Engineer: How does a nanobody grip a site made largely of strands and loops, where charged and polar groups lie beside hydrophobic side chains? The target is a bacterial plasmid maintenance system killer protein.

Target sequence: MEIQYHDKKVEKICTDFKKAKKELPAVVAEKLHALINLIESADNLQDIAEMQIYHLHPLQGKRTEQYALDIAGRRAGYRLVIIPLDANGNEWKEKDINVVYKSTEVIIAWEVSNHYE

Starting nanobody: QVQLVESGGGMVQPGGSLRLSCAASGFSVGDYIMAWVRRAPGKGPEWVSTILLKGDRAYYADSVKGRFTISRDNAKNTLYLQMNSLKPEDTALYYCARHTGEGPGVRSVESYYWGQGTQVTVSS

This is the structural model for those sequences.
Amino acid sequence: MEIQYHDKKVEKICTDFKKAKKELPAVVAEKLHALINLIESADNLQDIAEMQIYHLHPLQGKRTEQYALDIAGRRAGYRLVIIPLDANGNEWKEKDINVVYKSTEVIIAWEVSNHYE
Amino acid sequence: QVQLVESGGGMVQPGGSLRLSCAASGFSVGDYIMAWVRRAPGKGPEWVSTILLKGDRAYYADSVKGRFTISRDNAKNTLYLQMNSLKPEDTALYYCARHTGEGPGVRSVESYYWGQGTQVTVSS
Repeated sequence: MEIQYHDKKVEKICTDFKKAKKELPAVVAEKLHALINLIESADNLQDIAEMQIYHLHPLQGKRTEQYALDIAGRRAGYRLVIIPLDANGNEWKEKDINVVYKSTEVIIAWEVSNHYE
Repeated sequence: QVQLVESGGGMVQPGGSLRLSCAASGFSVGDYIMAWVRRAPGKGPEWVSTILLKGDRAYYADSVKGRFTISRDNAKNTLYLQMNSLKPEDTALYYCARHTGEGPGVRSVESYYWGQGTQVTVSS
């Protein structure tokens, strides 16, 4: 899949290990970069959704077009937030997430966040 | 401090062309999702186009597809909108916009910090 980035800061965290270690614990930085590489090699989000360790799921409330992937397990508390895009560059309005997962070929890596901090 | 200054607007006949420019300061246009938004007389803001960070990936409103092209020159820190085959319905105040990192996504006008705008008028 094609990965776009919300801004240059997010891109550097996702693609430059030295930059990632300034913002994240070393284990989290390693797991994030492994996840980025996996997403780049995947055909669509369905391939990622089948990997239960990442727990791909939509966010709630005002962030319903955003999705999250767990990084480095529950104890670390870090997640990658993504926005899947349709063929026209819109955020998905589709309610059936299986359609979203099968049809998404471009995502925006939106943020890397820590739930506990 | 972040500033966006649009230029290149003016009066043009239907079928004509204009190139809008947006000089950015306080940030690099290559580091952010950038967009053009327009406001026609008596109308609310309308998203026109967005350019993403990698590989010139760009999206356009259906009303401008095939006629408008968004681009940027990172060395000049400038965003552009090339507008061809202009129609009277393209008459609007055109704003350069930078994504704020907040809000629902890349096509919602409320997700952007706007400049002051440049007027484009298309009439006989």

Analyst: It has to pair the polar groups while covering the nonpolar ones. At the start, CDR1 lies against target H6, D7 and K8, CDR2 meets the E2 to Y5 strand and the loop around G89, and CDR3 reaches H6, N90, E91, I108 and W110. Numbering is sequential along each chain, not by an antibody scheme. All structures and binding effects here are computed predictions, not measurements.

Engineer: What does K54V in the binder's CDR2 do?

Analyst: It is predicted to boost binding and becomes the incumbent, the design that further mutations build on. Valine keeps lysine's backbone hydrogen bond to target Q4 and its contact with Y5, and adds packing against Q4, so a compact branched side chain may suit this strand. Binder G105 also gains a backbone bond to target E91, while binder V106 loses its packing against I108.

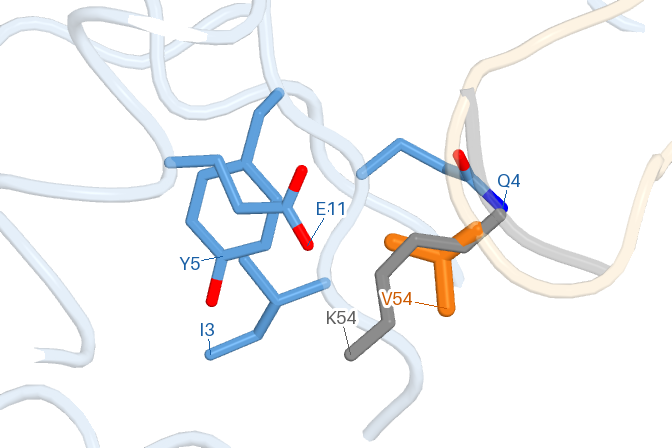
K54V beside target I3, Q4, Y5 and E11, with the old side chain gray, the new one orange and target residues blue. Throughout, dashed lines are the polar contacts of just the one model drawn; only those that persist from model to model count as bonds in the text.

Engineer: And I33V, in CDR1?

Analyst: That ranks far worse. Isoleucine rests against target H6, whereas the valine variant yields no reliable docking arrangement. The missing methyl group may matter for that fit, but there are no trustworthy new contacts to compare.

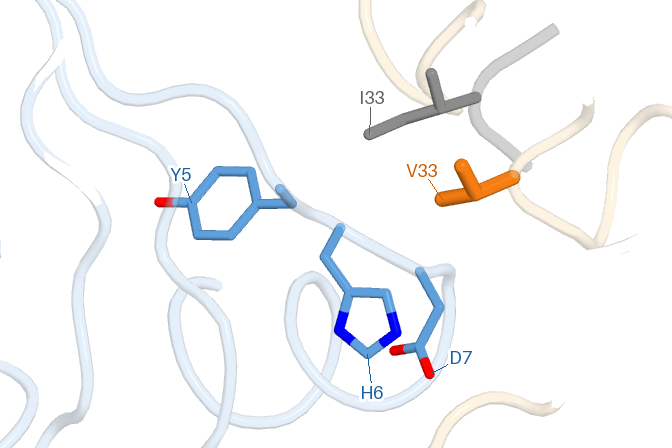
I33V with target Y5, H6 and D7.

Engineer: How does G105N in CDR3 fare?

Analyst: The modelled interface deteriorates. Glycine's backbone bond to target E91 gives way to a glancing contact, and binder R107 loses its hydrogen bond to the backbone of target N88. Glycine may allow a loop shape that asparagine disturbs.

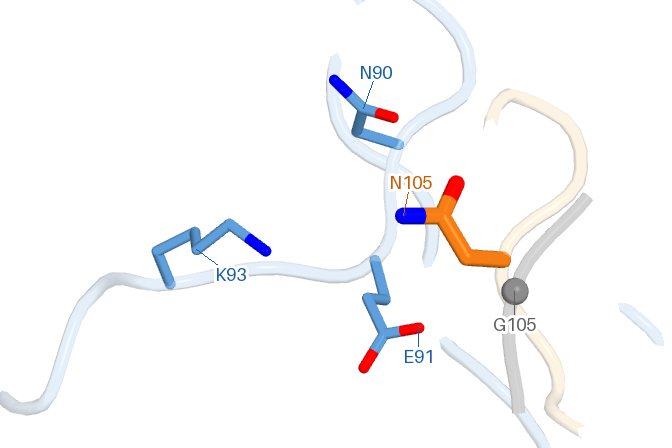
G105N near target N90, E91 and K93.

Engineer: What about shrinking a CDR2 side chain with V54A?

Analyst: It is predicted to diminish binding sharply. The backbone bond to target Q4 survives, but the packing against Q4 and Y5 goes, as does binder R107's bond to N88. Alanine is plausibly too small to cover this strand.

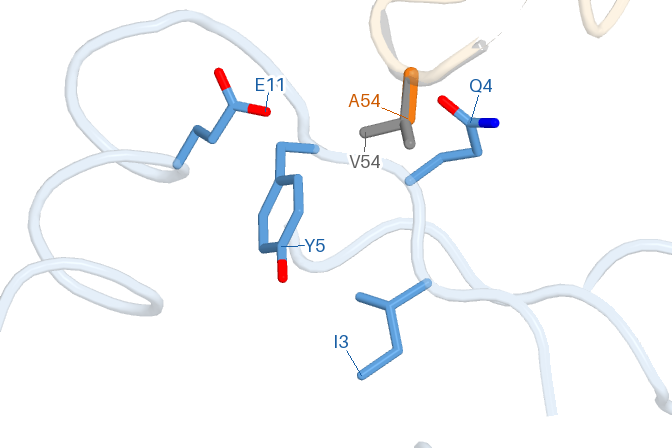
V54A with target I3, Q4, Y5 and E11.

Engineer: Suppose V54T comes with G101T in CDR3.

Analyst: The pair ranks far worse. T54 resembles valine in shape but is more polar, and it retains only the backbone bond to target Q4. T101 presses against target H6, which glycine only grazes, while binder L53 gains packing against Y5 and binder T100 a backbone bond to H6. These gains do not compensate, and neither mutation can be blamed alone.

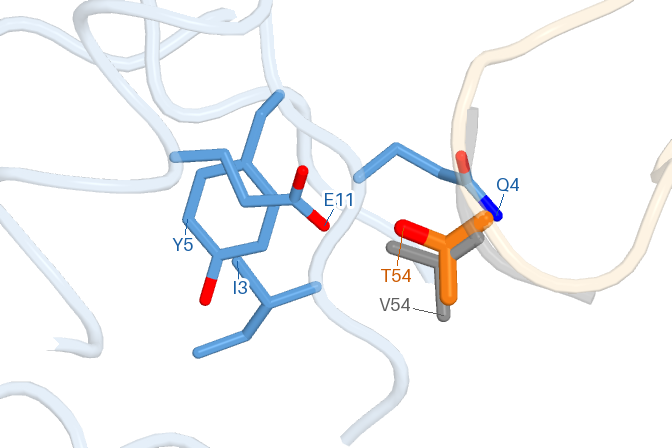
V54T beside target I3, Q4, Y5 and E11.

Engineer: What comes of V106I and S111N, both in the binder's CDR3?

Analyst: The modelled interface improves, and both join the incumbent. Binder V106 only brushes target G89, E91 and I108, whereas the larger isoleucine settles against G89. Binder P104 gains packing against target I83, although the G105 bond to E91 and the R107 bond to N90 disappear. Position 111 has no stable contact either way. Better nonpolar fit is a possible cause, but the two mutations are not separated.

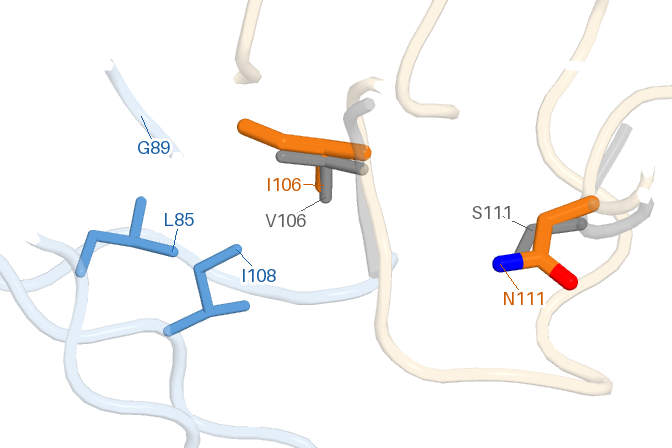
V106I and S111N with target L85, G89 and I108.

Engineer: And G30E in CDR1 together with V54N?

Analyst: They are predicted to be strongly deleterious. E30 loses glycine's faint contact with target K8. N54 keeps the backbone bond to Q4 but trades the Q4 and Y5 packing for a hydrogen bond to target E11, and binder G105 regains its bond to E91. Polar bonds compete with water and may repay little, though the added negative charge could also contribute.

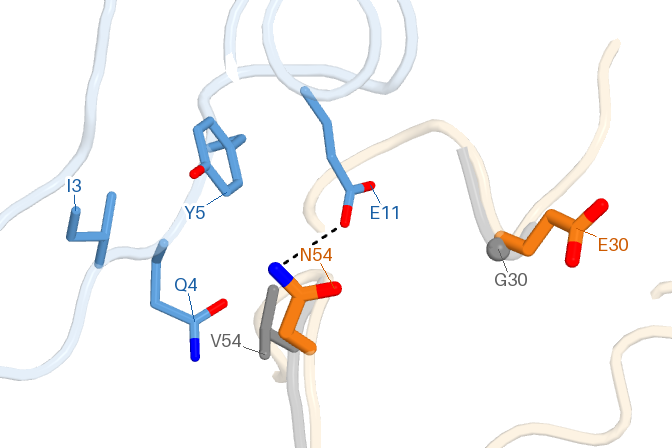
V54N and G30E with target I3, Q4, Y5 and E11.

Engineer: How about R57P in CDR2 with G101N?

Analyst: This round ranks worse. Arginine lies against target E2 and forms a salt bridge with it, while proline meets Q4 instead. N101 adds a hydrogen bond to target H6, and binder P104 reaches W110. Losing the charge pair is a likely cost, but proline's rigidity or the loss of glycine could matter too.

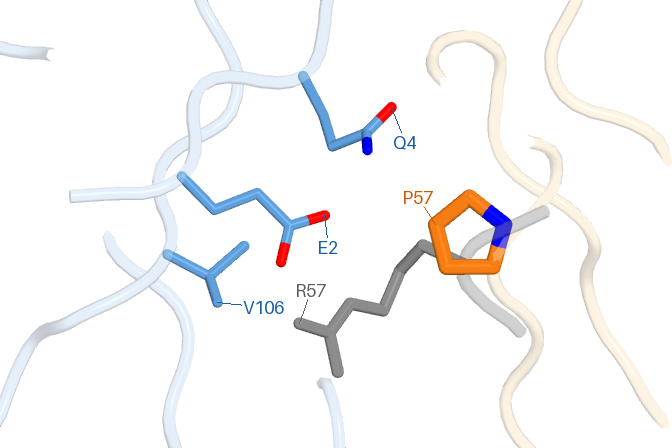
R57P near target E2, Q4 and V106.

Engineer: What happens with H99N and I106V in CDR3?

Analyst: Together they are predicted to diminish binding. Histidine's ring sits against target W110, while asparagine only skims W110 and H6. Binder V106 swaps G89 packing for I108 packing and a backbone bond to E91. Binder G105 and R107 recover their bonds to E91 and N90, but P104 loses its hold on I83. The extra hydrogen bonds apparently do not replace the lost packing.

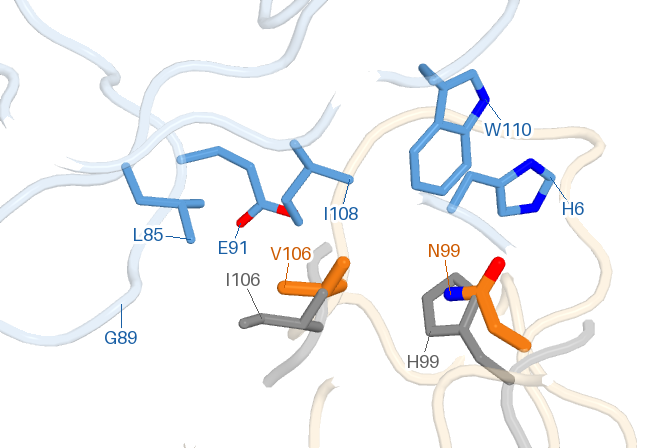
I106V and H99N with target H6, L85, G89, E91, I108 and W110.

Engineer: And G30Y combined with Y59L in CDR2?

Analyst: The modelled interface deteriorates markedly. Y30, like glycine, hardly reaches target K8. Y59 spans target L85, N88 and G89, but leucine retains only G89. Binder I106 and R107 also shift away from G89 and N88 toward E91, I108 and N90. The contacts point to position 59, without isolating it.

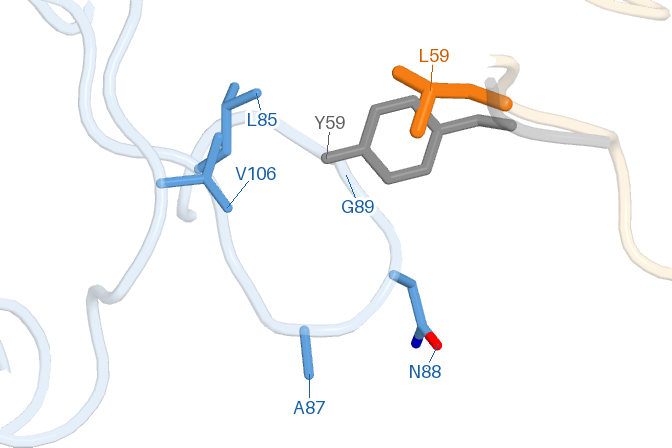
Y59L with target L85, A87, N88, G89 and V106.

Engineer: What does R57K do?

Analyst: It is predicted to be neutral, so arginine stays. Lysine preserves the packing and salt bridge with target E2 and adds contact with the target's V106. Either long, positive side chain seems to serve.

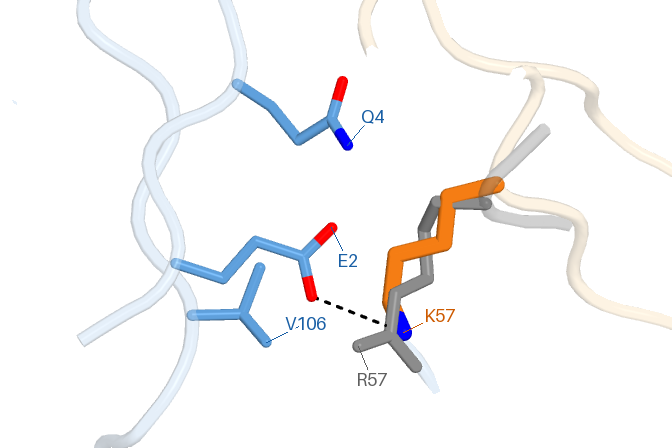
R57K beside target E2, Q4 and V106.

Engineer: How do G30S and V54K fare together?

Analyst: They rank about level with the incumbent and are not kept. S30 remains at the fringe of target K8. K54 holds the backbone bond to Q4 without valine's packing, so that packing cannot be the whole explanation at position 54. The contacts leave open why lysine trails valine earlier yet matches it alongside serine in this background.

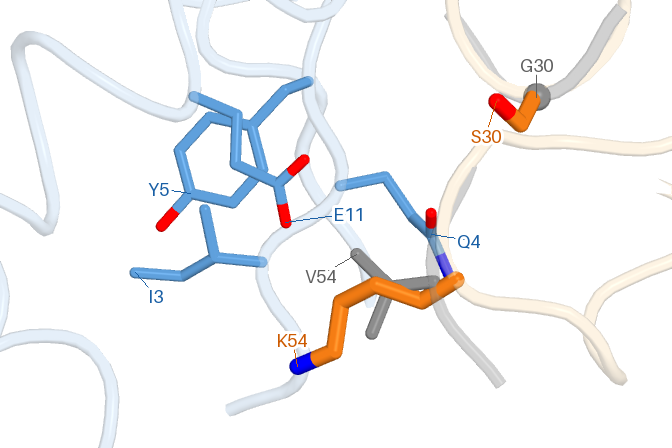
V54K and G30S with target I3, Q4, Y5 and E11.

Engineer: What about Y59N alone?

Analyst: It is predicted to diminish binding greatly. Asparagine touches target G89 and bonds to its backbone, but gives up L85 and N88. Binder I106 moves from G89 to E91, I108 and W110, P104 loses I83, and R107 loses its bond to N88. Tyrosine's broad ring may both cover this patch and help position CDR3.

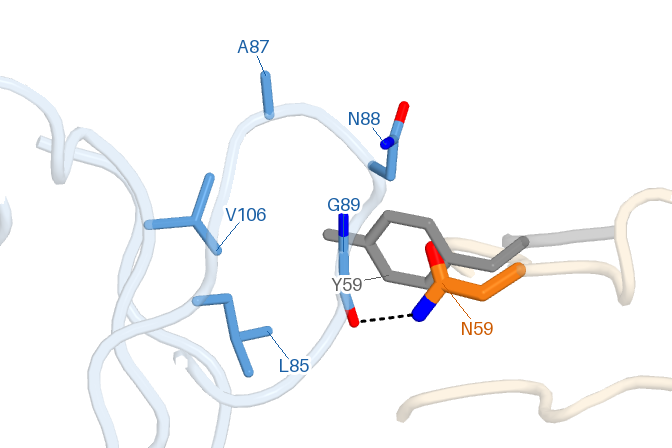
Y59N near target L85, A87, N88, G89 and V106.

Engineer: And the charge reversal E102R in CDR3?

Analyst: That is predicted to be beneficial and enters the incumbent. Neither glutamate nor arginine makes a lasting contact with the target, so contacts do not explain the gain. Longer-range electrostatics or a change in loop preference is conceivable.

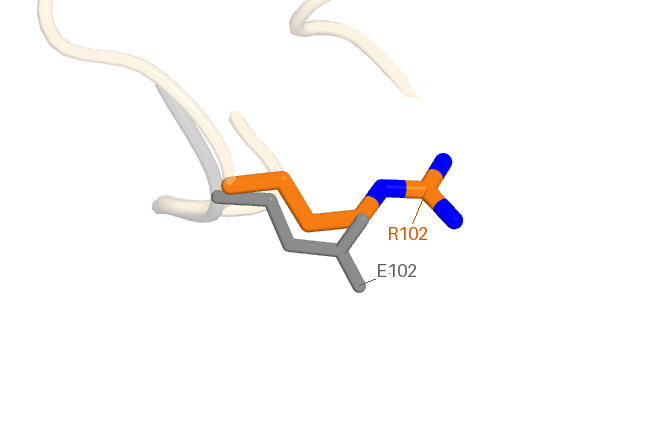
E102R, with no target residue close enough to be drawn.

Engineer: What follows from G30S with V54Y?

Analyst: The design ranks worse. S30 loses the light touch on target K8. Y54 keeps valine's contacts with Q4 and Y5 and adds packing and a hydrogen bond with E11, so the drop is not evident from its contacts. The ring may be awkward to accommodate, though serine's share is unknown.

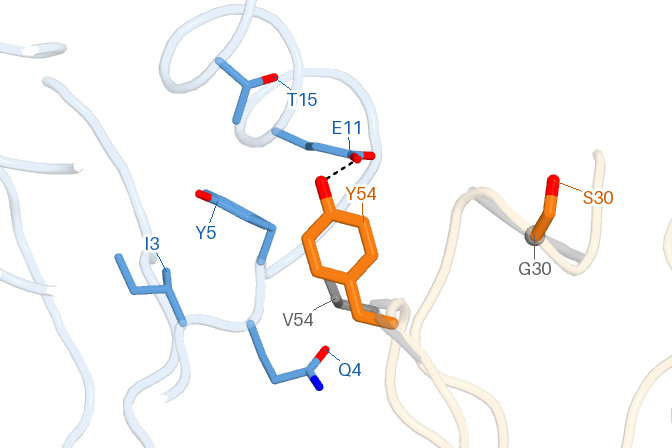
V54Y and G30S with target I3, Q4, Y5, E11 and T15.

Engineer: How does Y59H compare?

Analyst: It ranks far worse. Histidine keeps contact with target G89 and bonds to the N88 backbone, but no longer covers L85. Binder I106 and R107 leave G89 and gain bonds to E91 and N90, while P104 loses I83. A smaller, more polar ring seems a poor substitute for tyrosine.

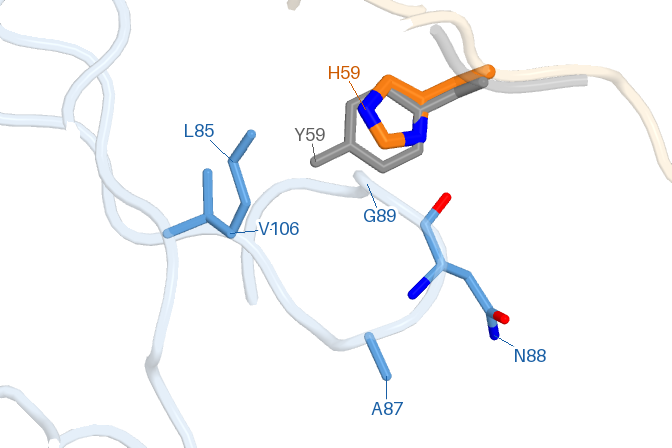
Y59H beside target L85, A87, N88, G89 and V106.

Engineer: And V54L with Y59Q?

Analyst: The combination is predicted to be strongly deleterious. L54 retains the backbone bond to target Q4 and contact with Y5, but loses Q4 packing. Q59 touches and bonds to G89 while abandoning L85 and N88. Binder I106 trades G89 for a backbone bond to E91, and R107 loses N88 and G89. This resembles the other Y59 replacements, although leucine may add to the cost.

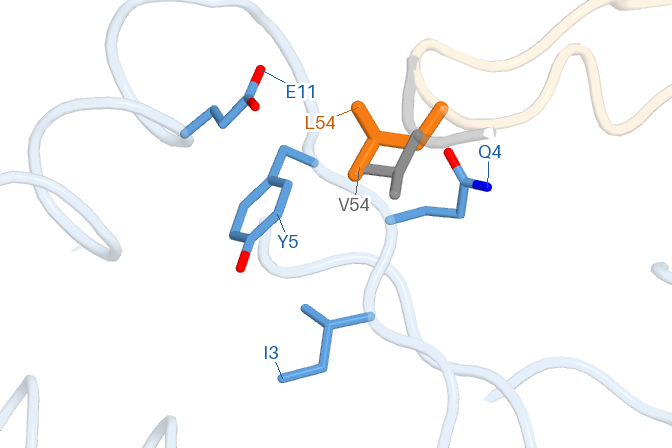
V54L with target I3, Q4, Y5 and E11.

Engineer: Which design comes out best overall?

Analyst: The incumbent carrying K54V, E102R, V106I and S111N. It ranks far better than the start, and its interface is predicted with confidence.

Final sequence: QVQLVESGGGMVQPGGSLRLSCAASGFSVGDYIMAWVRRAPGKGPEWVSTILLVGDRAYYADSVKGRFTISRDNAKNTLYLQMNSLKPEDTALYYCARHTGRGPGIRSVENYYWGQGTQVTVSS

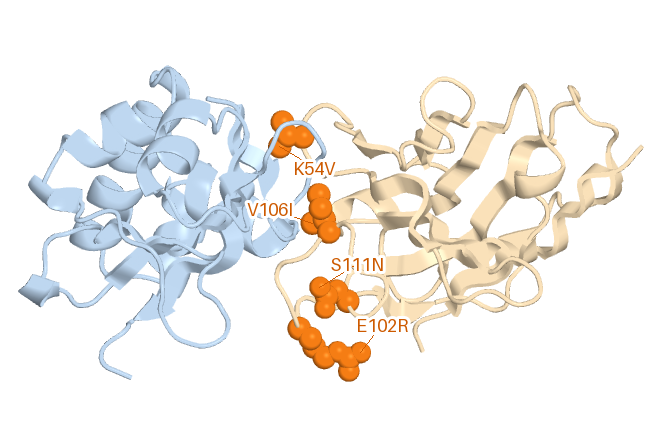
The final complex, with the target pale blue, the binder pale orange and side chains that differ from the start as orange spheres.

Engineer: So what does this target want from a binder?

Analyst: The predictions favor backbone hydrogen bonds supported by close packing. Binder D31 bonds to target K8, and L53 and V54 bond to Q4, with Y32 against D7 and isoleucine at 33 against H6. Valine suits position 54, with lysine tolerated in one setting. Position 57 favors a long positive side chain facing target E2, and position 59 favors tyrosine across L85, N88 and G89.

In CDR3, the preferred design places H99 against target W110, P104 against I83, and I106 and R107 on the N88 to N90 loop. It keeps glycine at 105 and has arginine rather than glutamate at 102. The predictions argue against trimming I33, shrinking position 54 to alanine or replacing Y59 with a smaller side chain. They also discourage giving up packing merely to gain a hydrogen bond.